# Designing a minibinder against a phage protein

The target was a phage protein, or possibly one domain of it, and the binder was a 64-residue miniprotein.

Target sequence: MTETTQNTDNLLDLTKITEPFDLATALHYMKENGEFIRCKNASNDFYMYRDVQKRPVVINGRRQFKDVETVWAFNQWGGTTTTINVTDLFNQEFYIMKFDAEGNPNWADPSSEHRE

Starting binder: ELFIFNVKYGGKPVYALAIDLDEDENKEWRVYVIDEKNGKIYEIRAKSEKEAEEKVIKLLEKLQ

Structure prediction before any mutation:
């Protein structure tokens, strides 16, 4: 019995996600696993997370319901959310955003992880 | 599932972009562009992410 495939928990195994992934996969990770997703390219470096808000409110009968899944983005310089350029959303490489032991974002280059 | 992003293009005013991606293997892209200045909503459908981007950018350039 060499390697036993185990599907024993619902937790995402981050050690197996070493390559960048596309937007569809990024959305899946944010929704299903609650991950923070990083986009790093030549011009920008930011991470995103899904904020779920349920508003059981009917406004005038027209402005229906709000959907529940708003994606917020943050960059290295802290502060609140930032607006995403459309060209940084499509056709990009995404990574799982990592945090250090104190919970601070780790902005080290995600694609340059070599044996050091 | 509908994911809503606050976006910009070419330094122009903020637009909201709502992406509804089919969870099945079909992966049909449905993207709604909402021009917040006038409230108009435009729908784009695409079979791939690349096609979705092309259509979204083309639309946004037209709305400029």
């Amino acid at each position: 019995m060499t390697e036993t495939t185990q599907n024993t928990d619902n937790l995402l195994d981050l050690t197996k996600i070493t390559e960048p992934f596309d937007l569809a996969t990024a959305l899946h990770y944010m929704k299903e696993n609650g991950e923070f997703i990083r986009c790093k390219n030549a011009s920008n470096d930011f991470y995103m997370y899904r904020d779920v808000q349920k508003r059981p409110v009917v406004i005038n009968g027209r402005r229906q319901f709000k959907d529940v899944e708003t994606v917020w983005a943050f960059n290295q310089w802290g502060g609140t959310t930032t607006t995403i350029n459309v060209t940084d959303l499509f056709n990009q490489e995404f990574y799982i955003m990592k945090f250090d032991a104190e919970g601070n974002p780790n902005w080290a280059d995600p694609s340059s992880e070599h044996r050091e | 599932e509908l994911f809503i992003f606050n976006v910009k293009y070419g330094g122009k005013p903020v637009y909201a972009l709502a992406i509804d991606l089919d969870e099945d293997e079909n992966k049909e892209w449905r993207v709604y562009v909402i021009d917040e200045k006038n409230g108009k909503i435009y729908e784009i459908r695409a079979k791939s992410e690349k096609e979705a981007e092309e259509k979204v950018i083309k639309l946004l350039e037209k709305l400029q």

The target's site combined a helical stretch (Leu23, Ala24, Leu27, Met30, Lys31), a strand (Val68 to Trp72), and a region of loops and helix running from Thr83 to Gln92. The starting binder met it with a three-stranded sheet, its loops and a helix. All structures and binding changes described here were computed, not measured.

## Design 1: Phe5Val

My read on Phe5Val was a probable loss in predicted affinity. In the binder's first strand, Phe5 had lain against target Leu27, Val71, Ile84 and Leu89. Valine no longer reached Leu27, although binder Ile19 picked up that contact. The smaller side chain probably underfilled this hydrophobic patch, and the starting design remained the best so far.

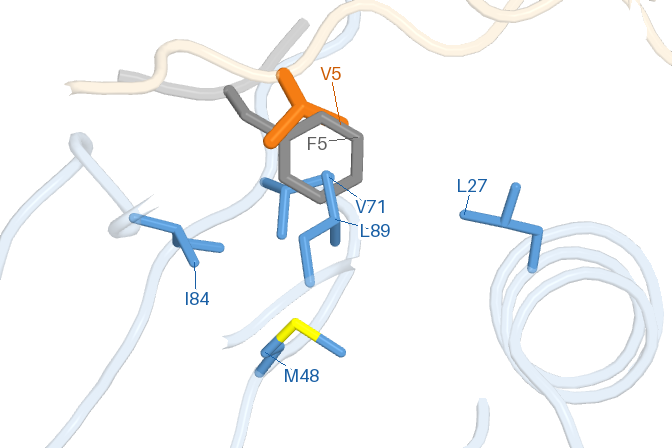
Phe5Val near target Leu27, Val71, Ile84 and Leu89, with the old side chain gray, the new one orange and target residues blue. Only one of the repeated predictions is pictured each time, with dashes for its possible hydrogen bonds; the discussion ignores those that don't recur across predictions.

## Design 2: Val7Tyr, Glu23Lys and Val56Leu

These substitutions gave a far worse predicted binder and were dropped. Binder Val7, in the first strand, had touched target Val86, loop residue Glu23 had sat near target Glu32, and helical Val56 had met target Phe90. The variant could not be placed reliably. Tyrosine may have crowded its site, but no single cause could be identified.

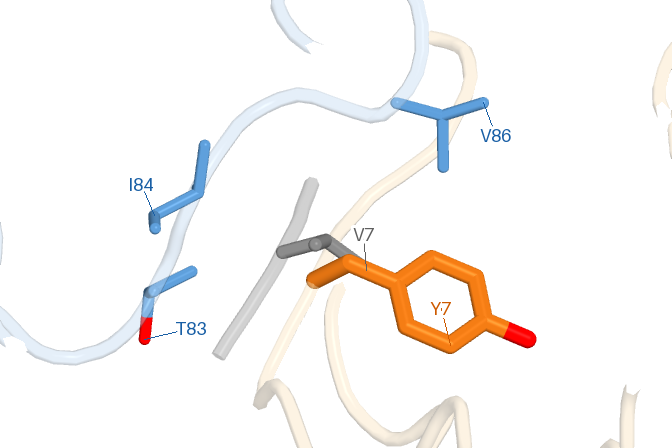
Val7Tyr beside target Thr83, Ile84 and Val86.

## Design 3: Phe3Leu

With Phe3Leu, predicted binding stayed about the same. Leucine, in the binder's first strand, kept phenylalanine's contacts with target Leu27, Lys31 and Arg50 and added Glu69 and Val71, while binder Val56 lost target Phe90. An aromatic ring seemed unnecessary here, but the substitution was not kept.

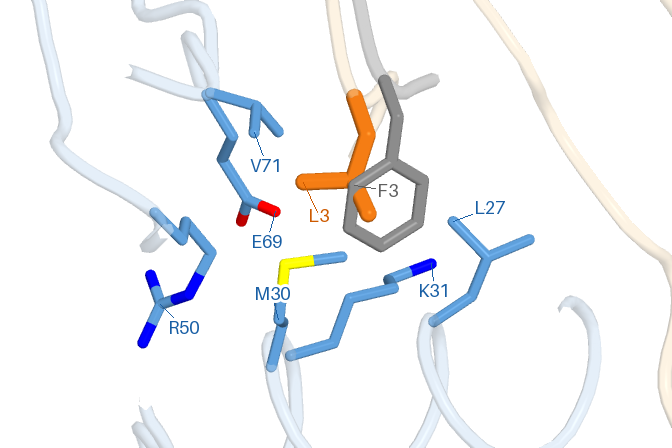
Phe3Leu among target Leu27, Lys31, Arg50, Glu69 and Val71.

## Design 4: Phe3Met

I read Phe3Met as a likely gain in predicted affinity. Methionine retained target Leu27, Lys31 and Arg50 and also reached Met30, while the backbone of binder Leu2 gained a hydrogen bond to target Lys31. A flexible, unbranched side chain may have fitted this spot better than phenylalanine or leucine. This became the best design so far.

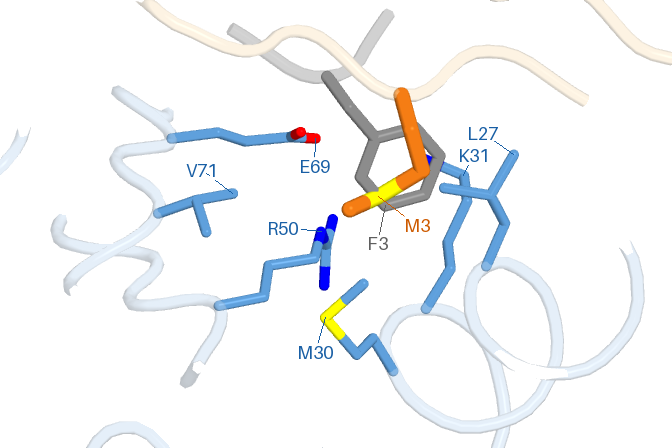
Phe3Met among target Leu27, Met30, Lys31 and Arg50.

## Design 5: Glu1Ser

Glu1Ser brought no real change in predicted binding and was set aside. The binder's N-terminal glutamate had rested against target Lys31, near the like charge of target Glu32. Serine removed that charge pairing and hydrogen-bonded to Lys31, apparently an even trade.

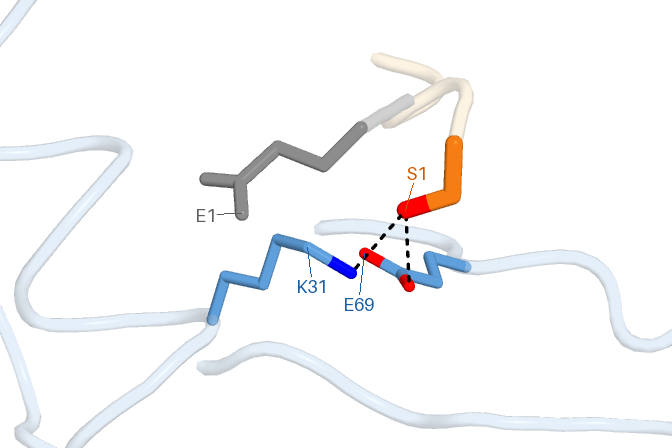
Glu1Ser near target Lys31 and Glu69, with the old binder laid onto the new pose.

## Design 6: Glu23Asp

Taking on Glu23Asp left the binder's expected affinity about where it was. In the best design so far, this loop glutamate hydrogen-bonded to target His28, whereas the shorter aspartate made no lasting contact. The bond apparently contributed little, and Glu23 stayed.

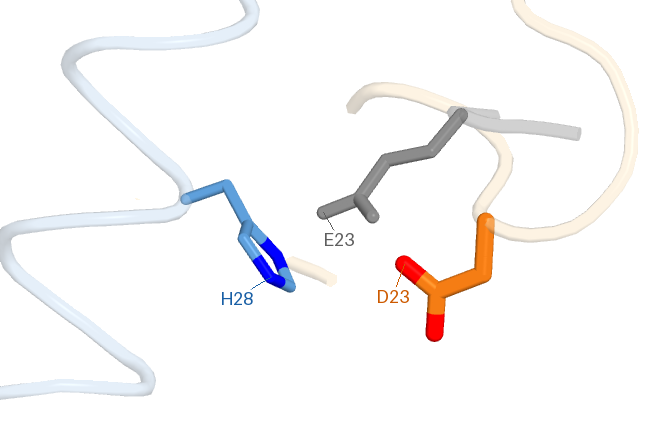
Glu23Asp near target His28.

## Design 7: Glu53Phe

Glu53Phe, on my reading, probably made no real difference to predicted affinity. In the binder's helix, glutamate had touched target Phe90, and phenylalanine touched both Phe90 and Thr87. Binder Val56 lost its own contact with Phe90, perhaps offsetting the gain. The best design so far was unchanged.

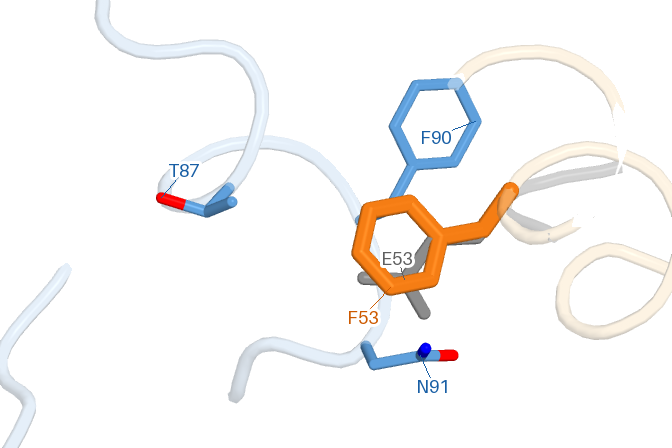
Glu53Phe beside target Thr87, Phe90 and Asn91.

## Design 8: Phe5Tyr, Lys8Leu and Glu49Arg

The result was a much poorer predicted binder, which was discarded. Binder Phe5 had occupied the hydrophobic patch, loop residue Lys8 had made backbone hydrogen bonds with target Ile84 and Val86, and helical Glu49 had bonded to the backbone of target Asn91. No dependable pose emerged. Burying tyrosine's hydroxyl may have been costly, though the other substitutions could equally have been responsible.

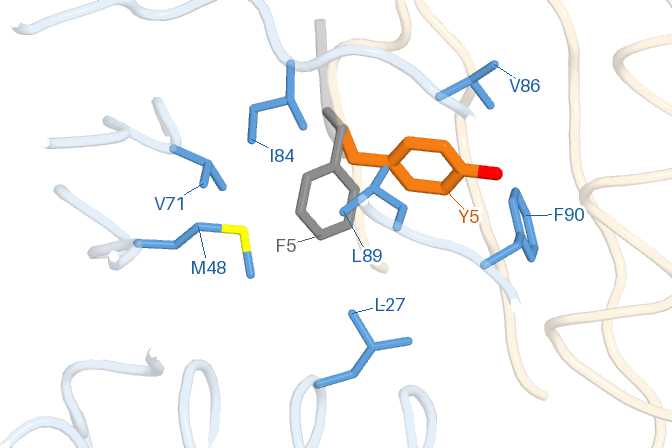
Phe5Tyr near target Leu27, Val71, Ile84 and Leu89, with the variant laid onto the earlier design's pose.

## Design 9: Glu1Asp

With Glu1Asp in the binder, modelled binding was essentially unchanged. Like glutamate, aspartate touched target Lys31 and sat near the negative charge of target Glu32. The chemistry was much the same, and the substitution was not retained.

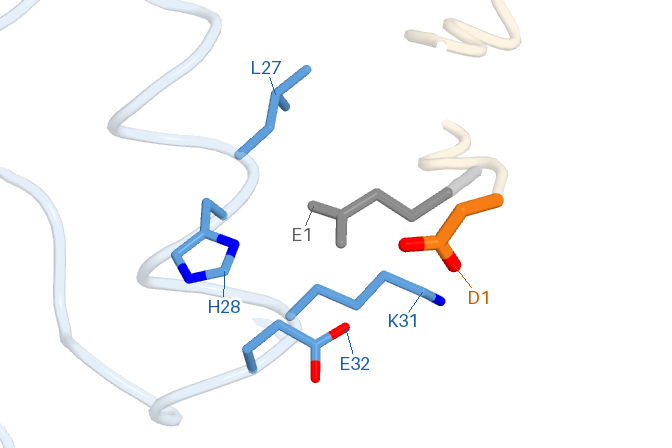
Glu1Asp near target Lys31 and Glu32.

## Design 10: Glu1Ser, Leu21Tyr and Glu53Phe

My read on this combination was a probable gain in predicted affinity. Binder Ser1 hydrogen-bonded through its backbone to target Lys31, and binder Phe53 again met target Thr87 and Phe90. Tyr21, in the binder's second strand, touched target Ala24 as leucine had, and binder Trp29 gained target Leu27.

Glu1Ser and Glu53Phe had each been neutral alone, but Leu21Tyr was never tested separately, so the gain could have come from tyrosine or from the combination. All three were carried forward in the new best design so far.

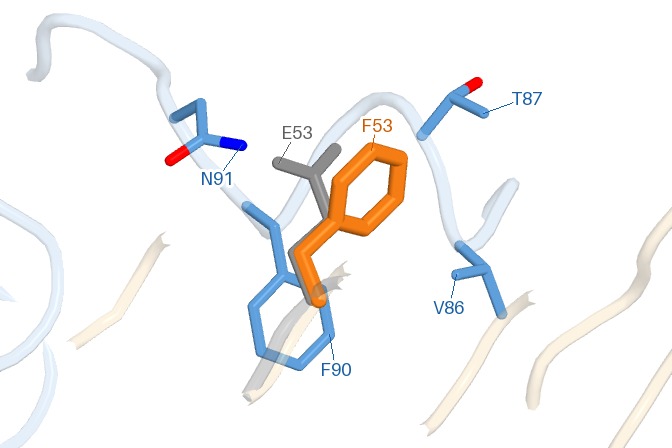
Glu53Phe beside target Val86, Thr87, Phe90 and Asn91.

## Design 11: Leu2Met, Asn6Pro and Ala52Ile

Together these made a better predicted binder. Binder position 2 stayed at the fringe of the interface. In the binder's first strand, Asn6 had made a backbone hydrogen bond with target Ile84, whereas proline leaned against target Thr70 and Trp72. In its helix, Ala52 had only grazed target Phe90, and isoleucine made firm contact.

Binder Ile4 also gained a backbone hydrogen bond with target Glu69. Closer strand pairing and added nonpolar contact may both have helped, though no substitution was isolated. This became the best design so far.

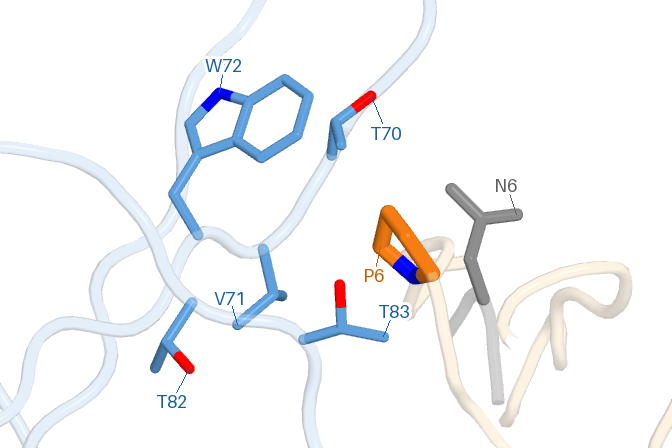
Asn6Pro beside target Thr70, Val71 and Trp72.

## Design 12: Pro6Asn, Val7Asn and Glu49Trp

On taking these substitutions, the binder suffered a large loss of predicted binding, and they were rejected. They replaced the binder side chains touching target Thr70 and Trp72 (Pro6) and Ile84 and Val86 (Val7), along with Glu49, which had bonded to target Asn91. The pose became uncertain. Since Asn6 had been tolerated earlier, a polar residue at position 7 or a bulky one at 49 seemed the likelier cause.

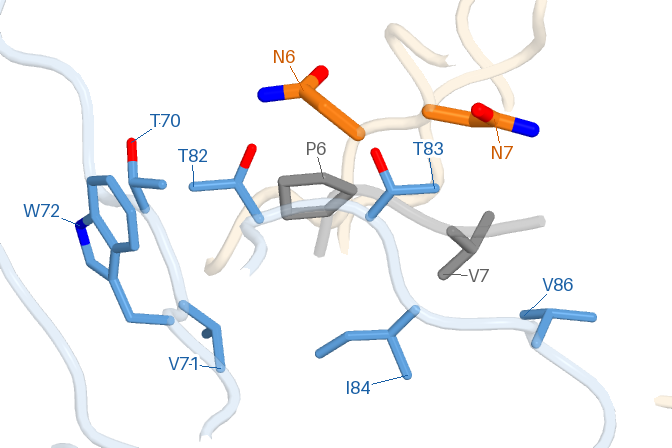
Pro6Asn and Val7Asn near target Thr70, Trp72, Ile84 and Val86.

## Design 13: Ser1Asn, Ile4Asn and Leu17Arg

I read this set as a steep drop in predicted affinity. Binder Ser1 had hydrogen-bonded to target Lys31 and Glu69, and binder Ile4 had paired its backbone with target Glu69 and Val71. Leu17, in the binder's second strand, had touched target Val86 and Phe90, plausibly a poor place for arginine's charge. With no trustworthy pose, that remained a guess, and nothing was kept.

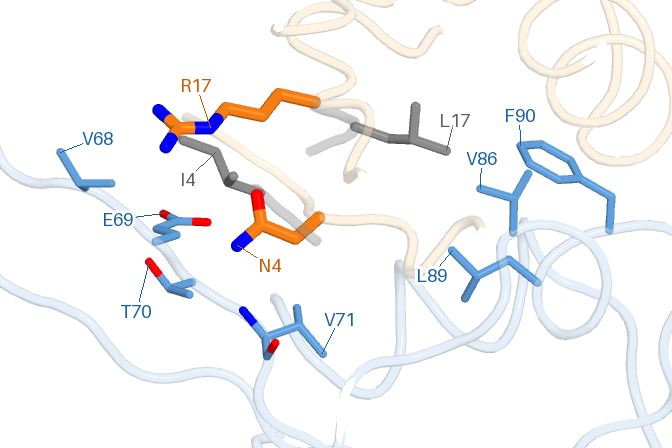
Leu17Arg and Ile4Asn near target Glu69, Val71, Val86 and Phe90, with the variant laid onto the earlier design's pose.

## Design 14: Ile52Glu

Ile52Glu gave a far weaker predicted binder. Isoleucine had sat against target Phe90, and with glutamate the binder had no reliable placement. Because alanine had been tolerated here earlier, the likely problem was a negative charge beside a nonpolar ring, beyond any lost contact. Ile52 stayed.

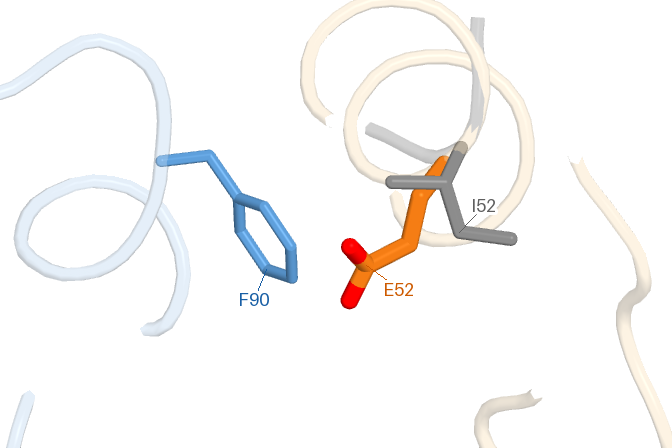
Ile52Glu beside target Phe90, with the variant laid onto the earlier design's pose.

## Design 15: Lys8Val, Ile19Met and Trp29Phe

With these substitutions, expected binding fell sharply, and none was retained. Binder Lys8 had touched target Thr83 and Asn85 alongside its backbone bonds, while binder Ile19 had only brushed the target. Trp29, in the binder's third strand, had covered target Leu23, Ala24 and Leu27. A smaller ring might have covered less, but the model settled on no convincing complex that could show this.

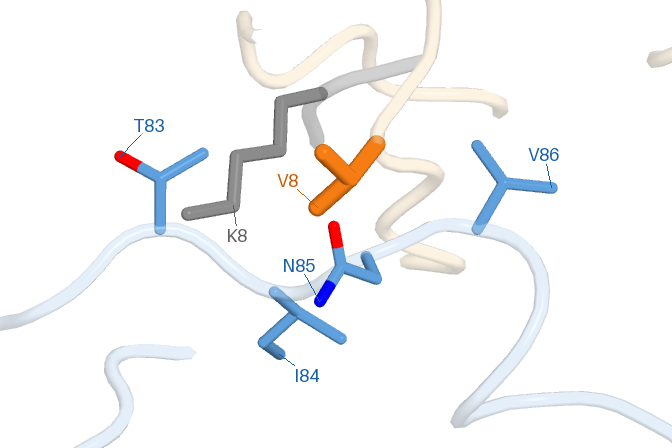
Lys8Val near target Thr83, Ile84, Asn85 and Val86, with the variant laid onto the earlier design's pose.

## Design 16: Met3Val, Lys8Thr and Phe53Asp

My read here was a large loss in predicted affinity. Binder Val3 kept target Leu27 and Lys31 but lost Met30, Arg50 and Val71. Binder Thr8 preserved the backbone bonds but no longer rested on target Thr83 and Asn85. Binder Asp53 kept target Phe90 and hydrogen-bonded to Asn91, but lost Thr87. The shorter side chains probably thinned the interface collectively, and the variant was dropped.

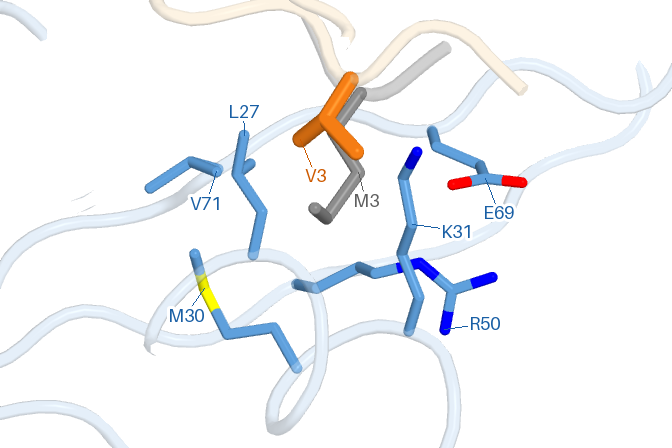
Met3Val among target Leu27, Met30, Lys31, Arg50 and Val71.

## Design 17: Ile4Ala, Val7Ile and Lys50Phe

This combination was a much worse predicted binder and was not adopted. Binder Ile4 had paired with the target strand, binder Val7 had met target Ile84 and Val86, and helical Lys50 had scarcely reached target Asn91. The variant's placement was unclear. Alanine favors strands less than isoleucine does and may have weakened the pairing, but the contacts could not settle the cause.

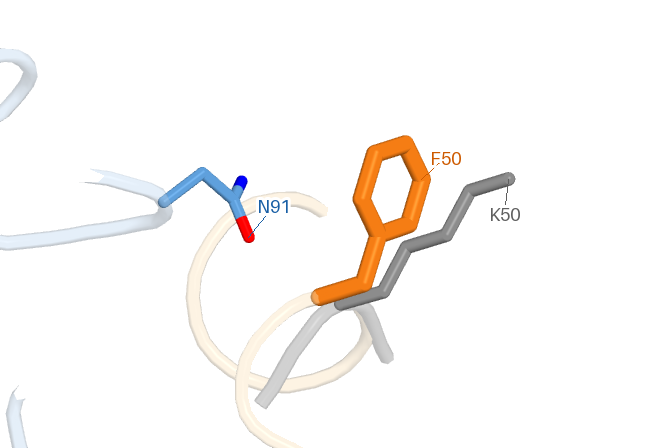
Lys50Phe near target Asn91, with the variant laid onto the earlier design's pose.

## Design 18: Ile4His, Ile52Met and Leu60Phe

Once the binder took on these substitutions, predicted binding dropped greatly. Binder His4 kept the backbone pairing with target Glu69 and Val71, while helical Met52 and Phe60 still touched target Phe90 and Val86, respectively. Binder Met3 lost target Lys31 and binder Pro6 lost target Thr70, but contacts were gained elsewhere. These shifts did not explain so large a loss, and the substitutions were rejected.

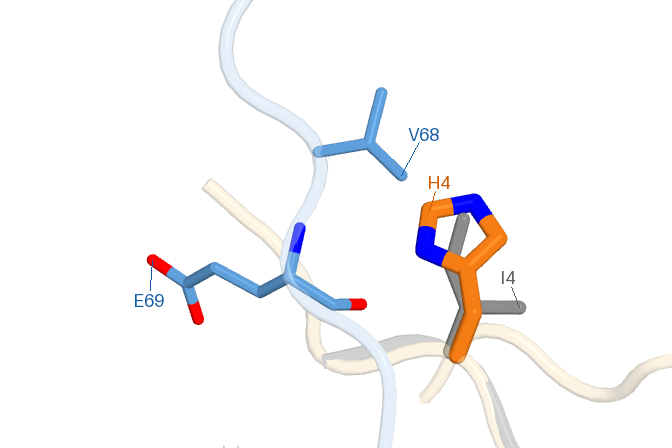
Ile4His beside target Val68 and Glu69.

## The best design overall

Design 11 was the best, with a confidently modelled interface and far better predicted binding than the start. It carried Glu1Ser, Leu2Met, Phe3Met, Asn6Pro, Leu21Tyr, Ala52Ile and Glu53Phe.

Final binder: SMMIFPVKYGGKPVYALAIDYDEDENKEWRVYVIDEKNGKIYEIRAKSEKEIFEKVIKLLEKLQ

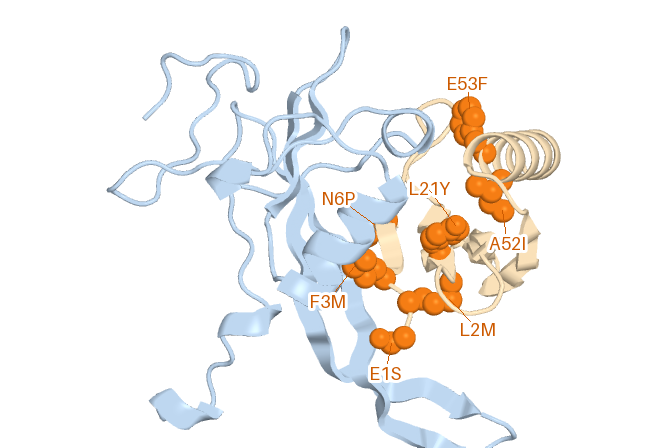
The whole final complex, with the target pale blue, the binder pale orange and side chains that differ from the start as orange spheres.

## What this target wants from a binder

The predictions favored a first strand and adjoining loop that paired with the target's backbone, through binder Ile4 at target Glu69 and Val71 and binder Lys8 at target Ile84 and Val86. Between and beside those anchors, they favored nonpolar side chains: flexible methionine at binder position 3, reaching target Met30, and large phenylalanine at position 5, against target Leu27, Val71 and Leu89. Binder Pro6 and Val7 completed this edge.

Target Phe90 was best served by hydrophobic neighbors, namely binder Leu17, Ile52 and Phe53, while binder Trp29 covered the target's helical stretch. Binder positions 1 and 23 tolerated the polar swaps tested singly.

The clearest things to avoid were a small side chain at binder position 5 and a negative charge at 52. Every variant that replaced binder Ile4, Val7 or Lys8 also had far worse predicted binding, but always alongside other substitutions, so the case for preserving them was suggestive only.